Student: The target is a peptidase M15C domain-containing protein: MSPSQSRSTLKPASEQLKPAPTLGAGLDVLVNWEFLKSPAHREQIHRAVRDGAHPHILVFEAALVHRLAKIGIPMFATEVWRDASRQDMLYVQGHSKARAGQSPHQYGLAVDIVHGVKAWDMPEKSWKMIGHIGKELASMNGIDIMWGGDFKSLWDPAHWEIRDWKTHKDRSKWPIIRQMSQKLRKSVMAAPPM

The starting nanobody, numbered sequentially along its chain, is: EVQLVESGGGLVQPGGSLRLSCAASGRSIRGYVMGWFRQAPGQEREFVALIGLFGKSTDYSDSAKGRFTISRDNAKNTVYLQMNSLKPEDTGVYFCAAKRPSSDAFDYWGQGTQVTVSS

Co-folded model of the target and the binder:
Amino acid sequence: MSPSQSRSTLKPASEQLKPAPTLGAGLDVLVNWEFLKSPAHREQIHRAVRDGAHPHILVFEAALVHRLAKIGIPMFATEVWRDASRQDMLYVQGHSKARAGQSPHQYGLAVDIVHGVKAWDMPEKSWKMIGHIGKELASMNGIDIMWGGDFKSLWDPAHWEIRDWKTHKDRSKWPIIRQMSQKLRKSVMAAPPM
Amino acid sequence: EVQLVESGGGLVQPGGSLRLSCAASGRSIRGYVMGWFRQAPGQEREFVALIGLFGKSTDYSDSAKGRFTISRDNAKNTVYLQMNSLKPEDTGVYFCAAKRPSSDAFDYWGQGTQVTVSS
């Protein structure tokens, strides 16, 4: 069987043009295999402080970043846990409209995930497709999460937070990573492929 | 880092109109929430308007609502403030600002453009 014959036997009429059904037009523009494998992207993966993060946030981050890396899309968490003292400093300097202490990031209940090259500069369709993928991954892992791309007041498509995060501030009630399944523990403890 | 430069300020009579521009360089504004602020002499800087990514969200101060319109042109890397029905109380230095959606504060600021509403 020649390569040309295998390509000429395209999928049935109900399945259309693209040979890779997991990639849509909004995802193809995000592919960058060279950057995904670069030292710069490796640094991005390890940059965020995660010590105060909820286990479901860690599992979600790992799942989404890994899923997109498998198809050549270099994503990373730009922020996971934010020290409360830094938030108060921003408020005192007059850079914030709101009093500090009202961000889910301060409680380890949120993560911001962006593209390694484009940062927030991804096309709108790309953001929407990533939002869809993230919601599916959350459902598959039993994680009750909100996507910032569903916010009505300010559209924040990089942002993901535990649903009703203000009710989850008591860290003593959080699940423990070692009690999670072997698959989930492996996802949280492993760095994305290089 | 994004750099911001405002233009379009000037002297205008009450009831007049003015269009401010904010030209950005160094980085695309496509991934930034953009805003306008103003400051009258001896007063604190105050919020005027903001516009989210792709124009999906806008917000206005009470004094701007119904008279001012914020817009963005990502292809030109520029943000605009259309100011109509101007009043003497609108006099001040107008600043363009940018923030990442995740930030609680605007981190990047222009140097401002003067708007004077006077007969």
């Amino acid at each position: 069987m020649s390569p040309s014959q295998s390509r000429s036997t395209l999928k049935p009429a109900s399945e259309q043009l693209k040979p890779a059904p997991t990639l849509g037009a909004g995802l193809d523009v995000l592919v960058n295999w060279e950057f995904l494998k670069s030292p710069a992207h490796r640094e991005q993966i390890h940059r965020a402080v995660r010590d105060g993060a909820h286990p479901h946030i860690l599992v979600f981050e790992a799942a989404l970043v890994h899923r997109l890396a498998k198809i050549g899309i270099p994503m990373f968490a730009t922020e996971v846990w934010r020290d409360a003292s830094r938030q108060d400093m921003l408020y005192v300097q007059g850079h914030s409209k709101a009093r500090a202490g009202q961000s889910p990031h301060q409680y380890g209940l949120a993560v911001d995930i962006v593209h390694g090259v484009k940062a927030w500069d991804m096309p709108e369709k790309s953001w929407k497709m990533i939002g869809h993928i993230g919601k599916e991954l959350a459902s598959m892992n039993g994680i009750d999460i909100m996507w910032g791309g569903d916010f009505k007041s300010l559209w924040d498509p990089a942002h993901w937070e535990i649903r009703d995060w203000k009710t989850h501030k008591d860290r003593s009630k959080w699940p423990i990573i070692r009690q999670m399944s072997q698959k989930l523990r492996k996802s949280v403890m492993a760095a994305p492929p290089m | 880092e994004v750099q911001l430069v405002e233009s379009g300020g000037g002297l205008v009579q009450p009831g007049g109109s003015l269009r401010l521009s904010c030209a950005a360089s160094g980085r695309s504004i496509r991934g930034y929430v953009m805003g306008w602020f103003r400051q009258a002499p001896g007063q604190e800087r105050e919020f005027v308007a903001l516009i989210g990514l792709f124009g999906k969200s806008t917000d206005y101060s009470d004094s701007a609502k119904g008279r001012f319109t914020i817009s963005r042109d990502n292809a030109k890397n520029t943000v605009y403030l259309q100011m109509n029905s101007l009043k003497p109380e609108d006099t001040g230095v107008y600043f363009c600002a940018a923030k990442r959606p995740s930030s609680d504060a605007f981190d990047y600021w222009g140097q401002g453009t003067q708007v004077t509403v006077s007969s």

Tutor: Every structure and binding outcome here is a prediction, with no experimental measurement behind it.

Student: The binder's Gly52 grazes target Leu154, while Ser57 rests against that leucine and hydrogen-bonds to the target's Trp155 backbone. Is Gly52→Arg/Ser57→Leu deleterious to binding?

Tutor: Yes, it is predicted to be severely deleterious, so the starting design remains the parent sequence. No reliable pose emerges. The larger side chains may crowd Leu154, but neither change can be blamed individually.

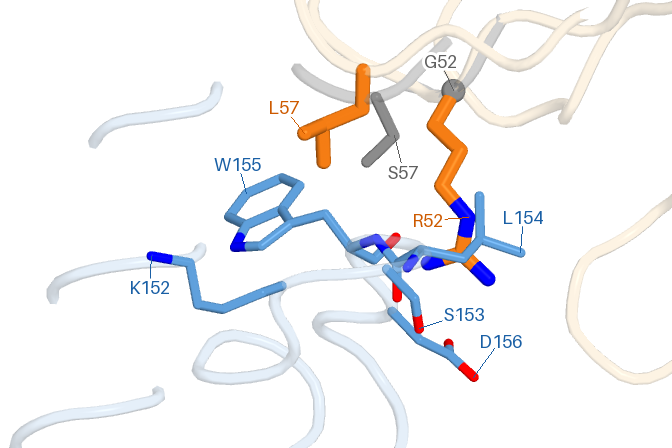
Gly52→Arg/Ser57→Leu is overlaid on the parent pose, with old side chains gray, new ones orange, and target residues, including Leu154 and Trp155, blue. Only one of the repeated predictions is pictured each time, with dashes for its possible hydrogen bonds; some don't hold up in repeat predictions, and the text doesn't count them.

Student: The binder's Leu50 and Asp59 both brush target Lys97, and Leu50 also brushes Leu154. Could Leu50→Pro/Asp59→Tyr boost binding?

Tutor: No, it likely reduces binding sharply, and the predicted placement is uncertain. Proline might distort the strand supporting CDR2, though the tyrosine could also contribute.

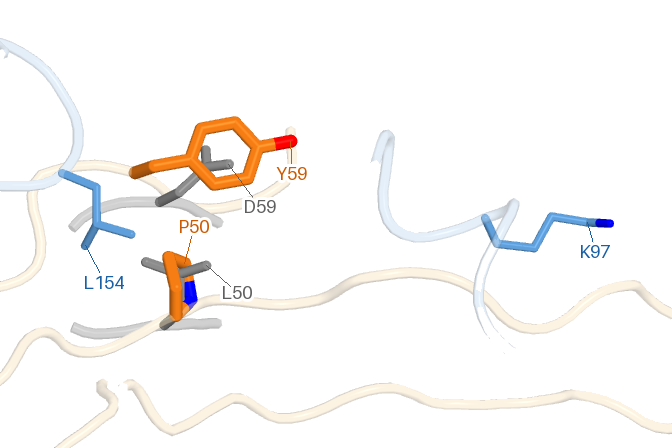
Leu50→Pro/Asp59→Tyr is shown with target Lys97 and Leu154.

Student: In CDR1, Arg30 hydrogen-bonds to the backbone of target Asp121. Is Arg30→Met an upgrade or a downgrade?

Tutor: A predicted upgrade, and it becomes the parent sequence. Met30 lies against Asp121. Elsewhere, binder Asp104 gains contact with target Leu90, while binder Pro101 loses contact with target Asp156. A flexible, uncharged side chain may fit here well enough to outweigh the lost hydrogen bond.

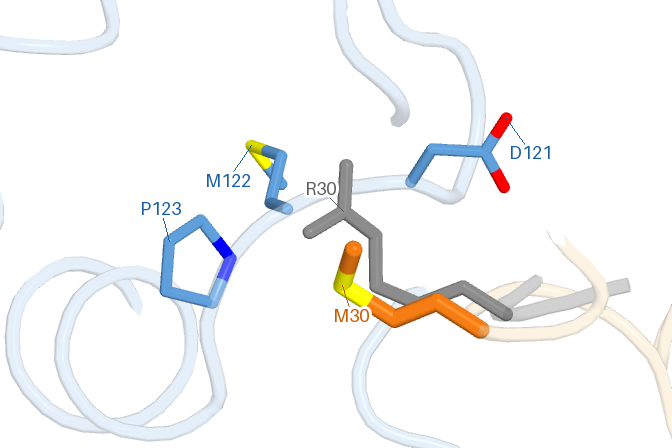
Arg30→Met is shown with target Asp121, Met122 and Pro123.

Student: The binder's Gly31 backbone hydrogen-bonds to target Asp121, and Leu53 nestles against target Trp155 and Pro157. Is binding enhanced by Gly31→Lys/Leu53→Ser?

Tutor: No, predicted binding is greatly diminished, with no dependable pose. Lysine may crowd a close backbone approach, or serine may leave a hydrophobic patch uncovered, or both.

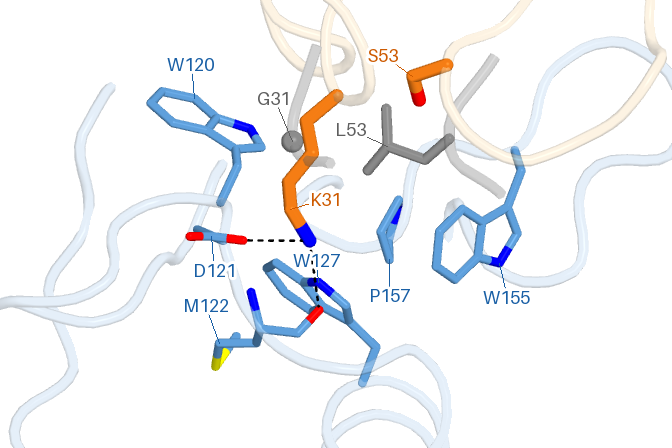
Gly31→Lys/Leu53→Ser is shown with target Asp121, Trp155 and Pro157.

Student: Can you tell me whether Leu53→Thr alone, at that same contact with Trp155 and Pro157, improves or worsens binding?

Tutor: It worsens predicted binding considerably, and the binder cannot be placed with confidence. Threonine is shorter and more polar, so it probably covers those rings poorly.

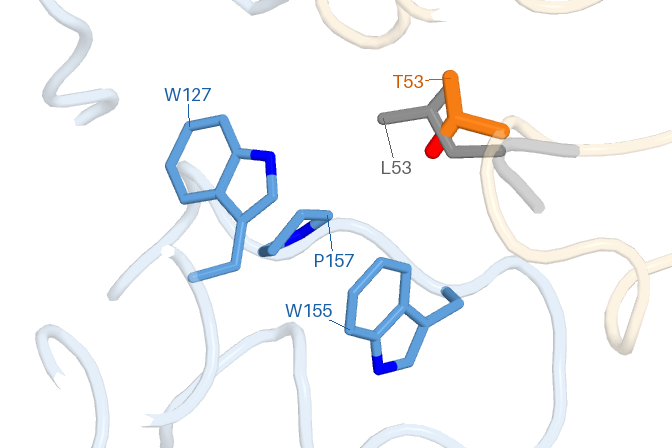
Leu53→Thr is overlaid on the parent pose beside target Trp127, Trp155 and Pro157.

Student: In CDR3, Arg100 lies against target Trp120 and forms a salt bridge with Asp121. How would you describe the impact of Arg100→Tyr?

Tutor: Strongly negative, by prediction. Tyrosine still meets Trp120 but loses the salt bridge, which is the likely cost. Binder Ser57 and Asp104 also lose their packing against target Leu154 and Leu90, respectively. Binder Pro101 regains target Asp156 and Ser102 hydrogen-bonds to target Asp112, apparently without compensating.

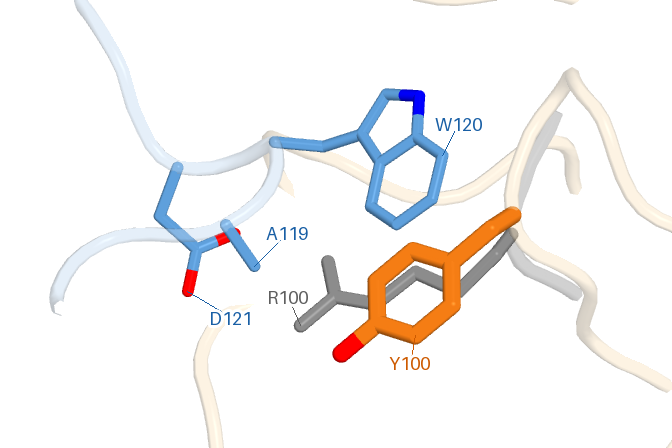
Arg100→Tyr is shown with target Ala119, Trp120 and Asp121.

Student: Is Arg100→Pro, replacing that same partner of Trp120 and Asp121, deleterious?

Tutor: Yes, it is expected to be highly deleterious, and no convincing complex appears. Proline offers Asp121 no charge and may also bend the loop.

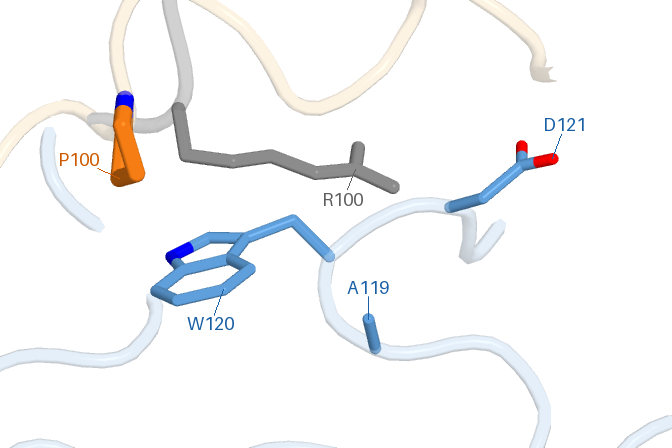
Arg100→Pro is shown with target Ala119, Trp120 and Asp121.

Student: The binder's Ser102 sits against target Asp112 and Trp120. Its Asp104 forms a salt bridge with target Arg82 and touches Leu90. Could Ser102→Asn/Asp104→Thr boost binding?

Tutor: Yes, it boosts predicted binding, and both changes join Met30 in the parent sequence. Asn102 keeps only the Trp120 contact, while Thr104 skims the target from Arg86 to Leu90 without a salt bridge. These contacts don't explain the gain, and neither change can take the credit alone.

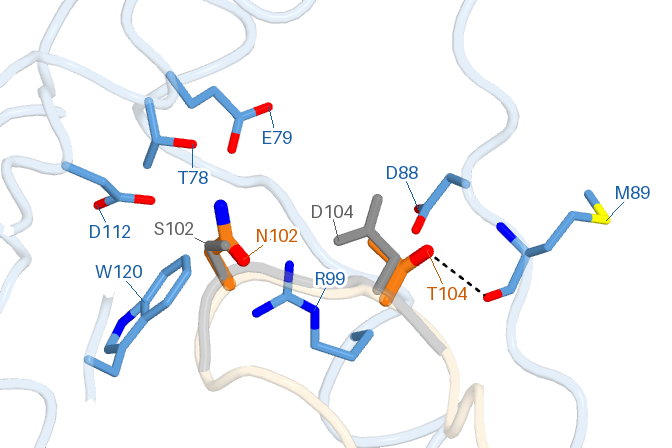
Ser102→Asn/Asp104→Thr is shown with target Asp88, Met89, Asp112 and Trp120.

Student: With binder Thr104 only skimming that stretch, is Thr104→Lys an upgrade or a downgrade?

Tutor: Neither; it is a sideways move in the predictions, so threonine stays. Lys104 comes near the similarly charged target Arg82, but may be flexible and exposed enough to soften the repulsion.

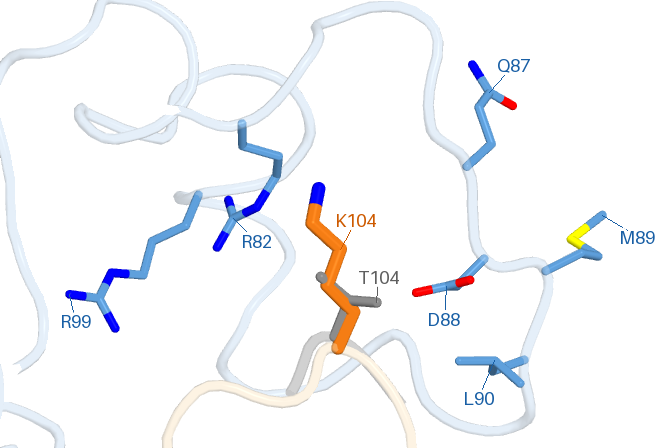
Thr104→Lys is shown with target Arg82, Gln87 and Leu90.

Student: Binder Arg100 still contacts target Trp120 and pairs with Asp121. Is binding enhanced by Arg100→Val?

Tutor: No, computed binding is much diminished. Valine touches Trp120, but the salt bridge disappears, as does the hydrogen bond from binder Gly31 to Asp121. Hydrophobic contact alone seems insufficient here.

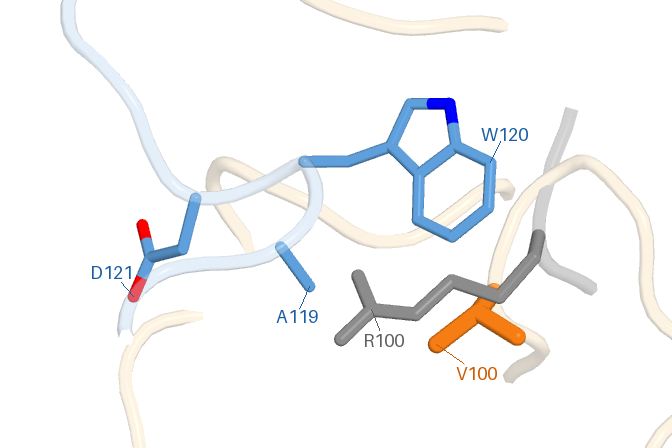
Arg100→Val is shown with target Ala119, Trp120 and Asp121.

Student: Binder Leu53 covers target Trp155 and Pro157, while Arg100 holds Trp120 and Asp121. Does Leu53→Pro/Arg100→Lys improve or worsen binding?

Tutor: It greatly worsens modelled binding, leaving no trustworthy pose. Both patches may be disturbed, and this variant cannot separate the effects.

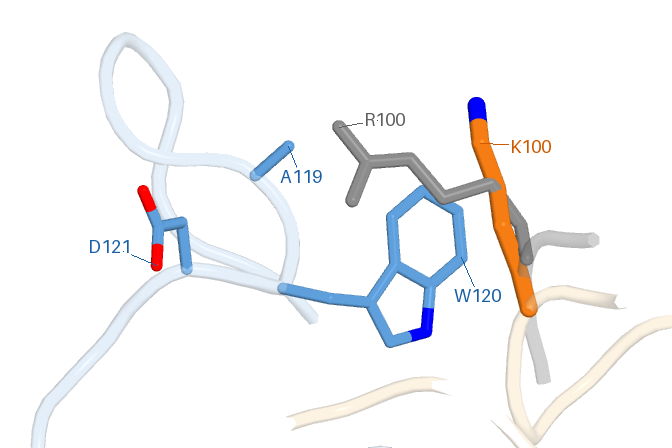
The Arg100→Lys change is shown with target Ala119, Trp120 and Asp121.

Student: The binder's Pro101 rests on target Trp120. How would you describe the impact of Pro101→Phe?

Tutor: Very negative, most likely, and the predicted arrangement is unreliable. Proline may hold CDR3 in shape, in a space too tight for a phenyl ring.

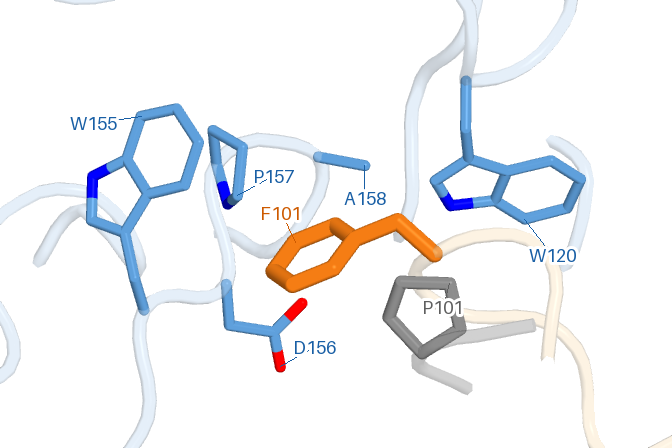
Pro101→Phe is shown with target Trp120, Trp155, Asp156 and Pro157.

Student: Is Arg100→Lys on its own deleterious, given the arginine's contacts with target Trp120 and Asp121?

Tutor: Yes, severely so in the predictions. Lysine keeps the Trp120 contact but makes no salt bridge, and a new hydrogen bond from the binder's Asn102 backbone to target Arg82 doesn't rescue it. Positive charge alone seems inadequate. Arginine's reach and broad guanidinium group probably let it engage Trp120 and Asp121 together.

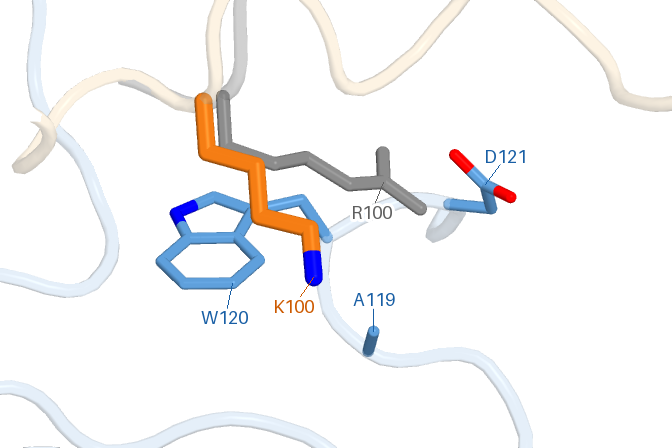
Arg100→Lys is shown with target Ala119, Trp120 and Asp121.

Student: Binder Lys56 lies against target Glu124 and Trp155, forming a salt bridge with Glu124 near the target's positive Lys128. Binder Ala105 has no consistent contact. Could Lys56→Phe/Ala105→Phe boost binding?

Tutor: No, predicted binding falls steeply, without a credible pose. Losing the salt bridge or adding bulk at either position could be responsible.

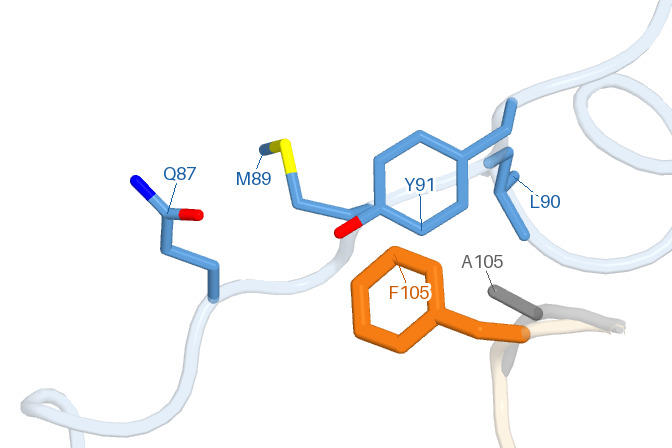
The Ala105→Phe change is overlaid on the parent pose beside target Gln87, Met89, Leu90 and Tyr91.

Student: The binder's Phe54 fits against target Pro123, Glu124, Trp127 and Trp155. Is Phe54→Val an upgrade or a downgrade?

Tutor: A large predicted downgrade, with the binder's position left uncertain. Valine is hydrophobic too, but probably too small to fill this ring-lined site.

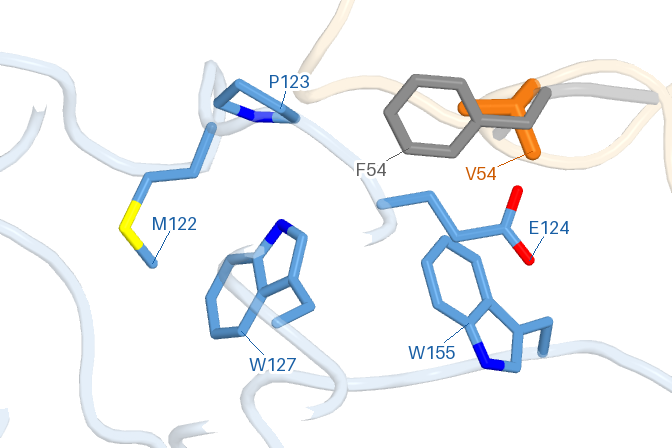
Phe54→Val is shown with target Pro123, Glu124, Trp127 and Trp155.

Student: Is binding enhanced by Leu53→Gln, where the binder's leucine meets target Trp155 and Pro157?

Tutor: No, it is expected to be greatly diminished, and no clear pose results. Glutamine has the length that threonine lacks, which suggests that leucine's nonpolar surface and shape matter beyond simple reach.

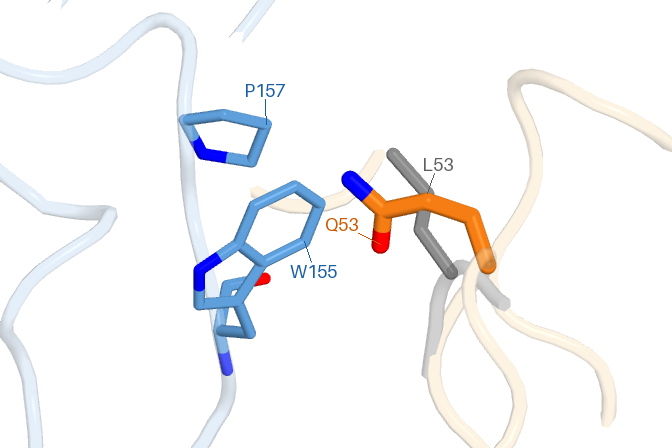
Leu53→Gln is overlaid on the parent pose beside target Trp155 and Pro157.

Student: Binder Ser57 touches target Leu154 and hydrogen-bonds to the Trp155 backbone. Can you tell me whether Ser57→Gly improves or worsens binding?

Tutor: It improves predicted binding and enters the parent sequence. Gly57 only brushes target Ser153 and Leu154, but binder Lys56 gains a backbone-to-backbone hydrogen bond with Trp155. Glycine may give the loop the room or flexibility to make that bond.

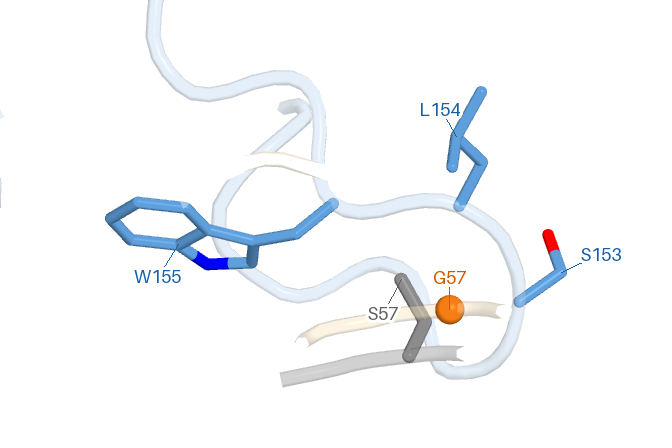
Ser57→Gly is shown with target Ser153, Leu154 and Trp155.

Student: The binder's Lys99 makes no lasting contact with the target. How would you describe the impact of Lys99→Arg?

Tutor: Negligible, by prediction, so lysine stays. Arg99 just grazes target Leu154, and keeping the same charge at a marginal contact probably alters little.

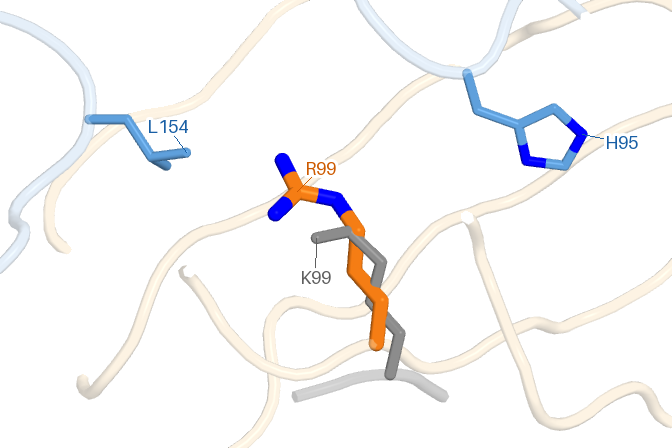
Lys99→Arg is shown with target His95 and Leu154.

Student: Which design comes out best overall?

Tutor: The one carrying Arg30→Met/Ser57→Gly/Ser102→Asn/Asp104→Thr, which is predicted to bind far better than the start and has a confidently modelled interface: EVQLVESGGGLVQPGGSLRLSCAASGRSIMGYVMGWFRQAPGQEREFVALIGLFGKGTDYSDSAKGRFTISRDNAKNTVYLQMNSLKPEDTGVYFCAAKRPNSTAFDYWGQGTQVTVSS

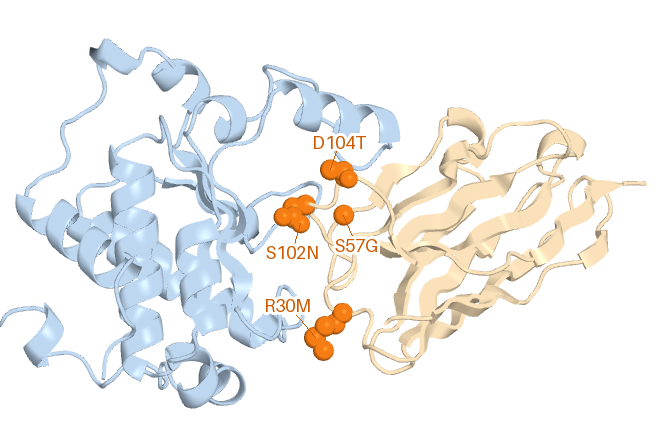
The final complex shows the target in pale blue and the binder in pale orange, with side chains that differ from the start as orange spheres.

Student: What does this target want from a binder?

Tutor: The predictions favor preserving two neighboring patches. At target Trp120 and Asp121, they favor arginine at binder position 100, supplying both packing and a salt bridge, with compact Pro101 beside it. The binder's Gly31 backbone also bonds to Asp121, and methionine is preferred to arginine at position 30.

Around target Trp155, they favor nonpolar leucine at binder position 53, aromatic phenylalanine at 54 and glycine at 57. Binder Lys56 adds a backbone hydrogen bond and a salt bridge to target Glu124, though no variant isolates its importance. Asn102 and Thr104 are favored as a pair, while binder positions 99 and 104 show some tolerance.

The predictions argue against polar replacements for Leu53, shrinking Phe54, enlarging Pro101 or replacing Arg100, even with lysine. They favor keeping these anchors and adjusting the residues around them, even where that gives up a hydrogen bond or salt bridge.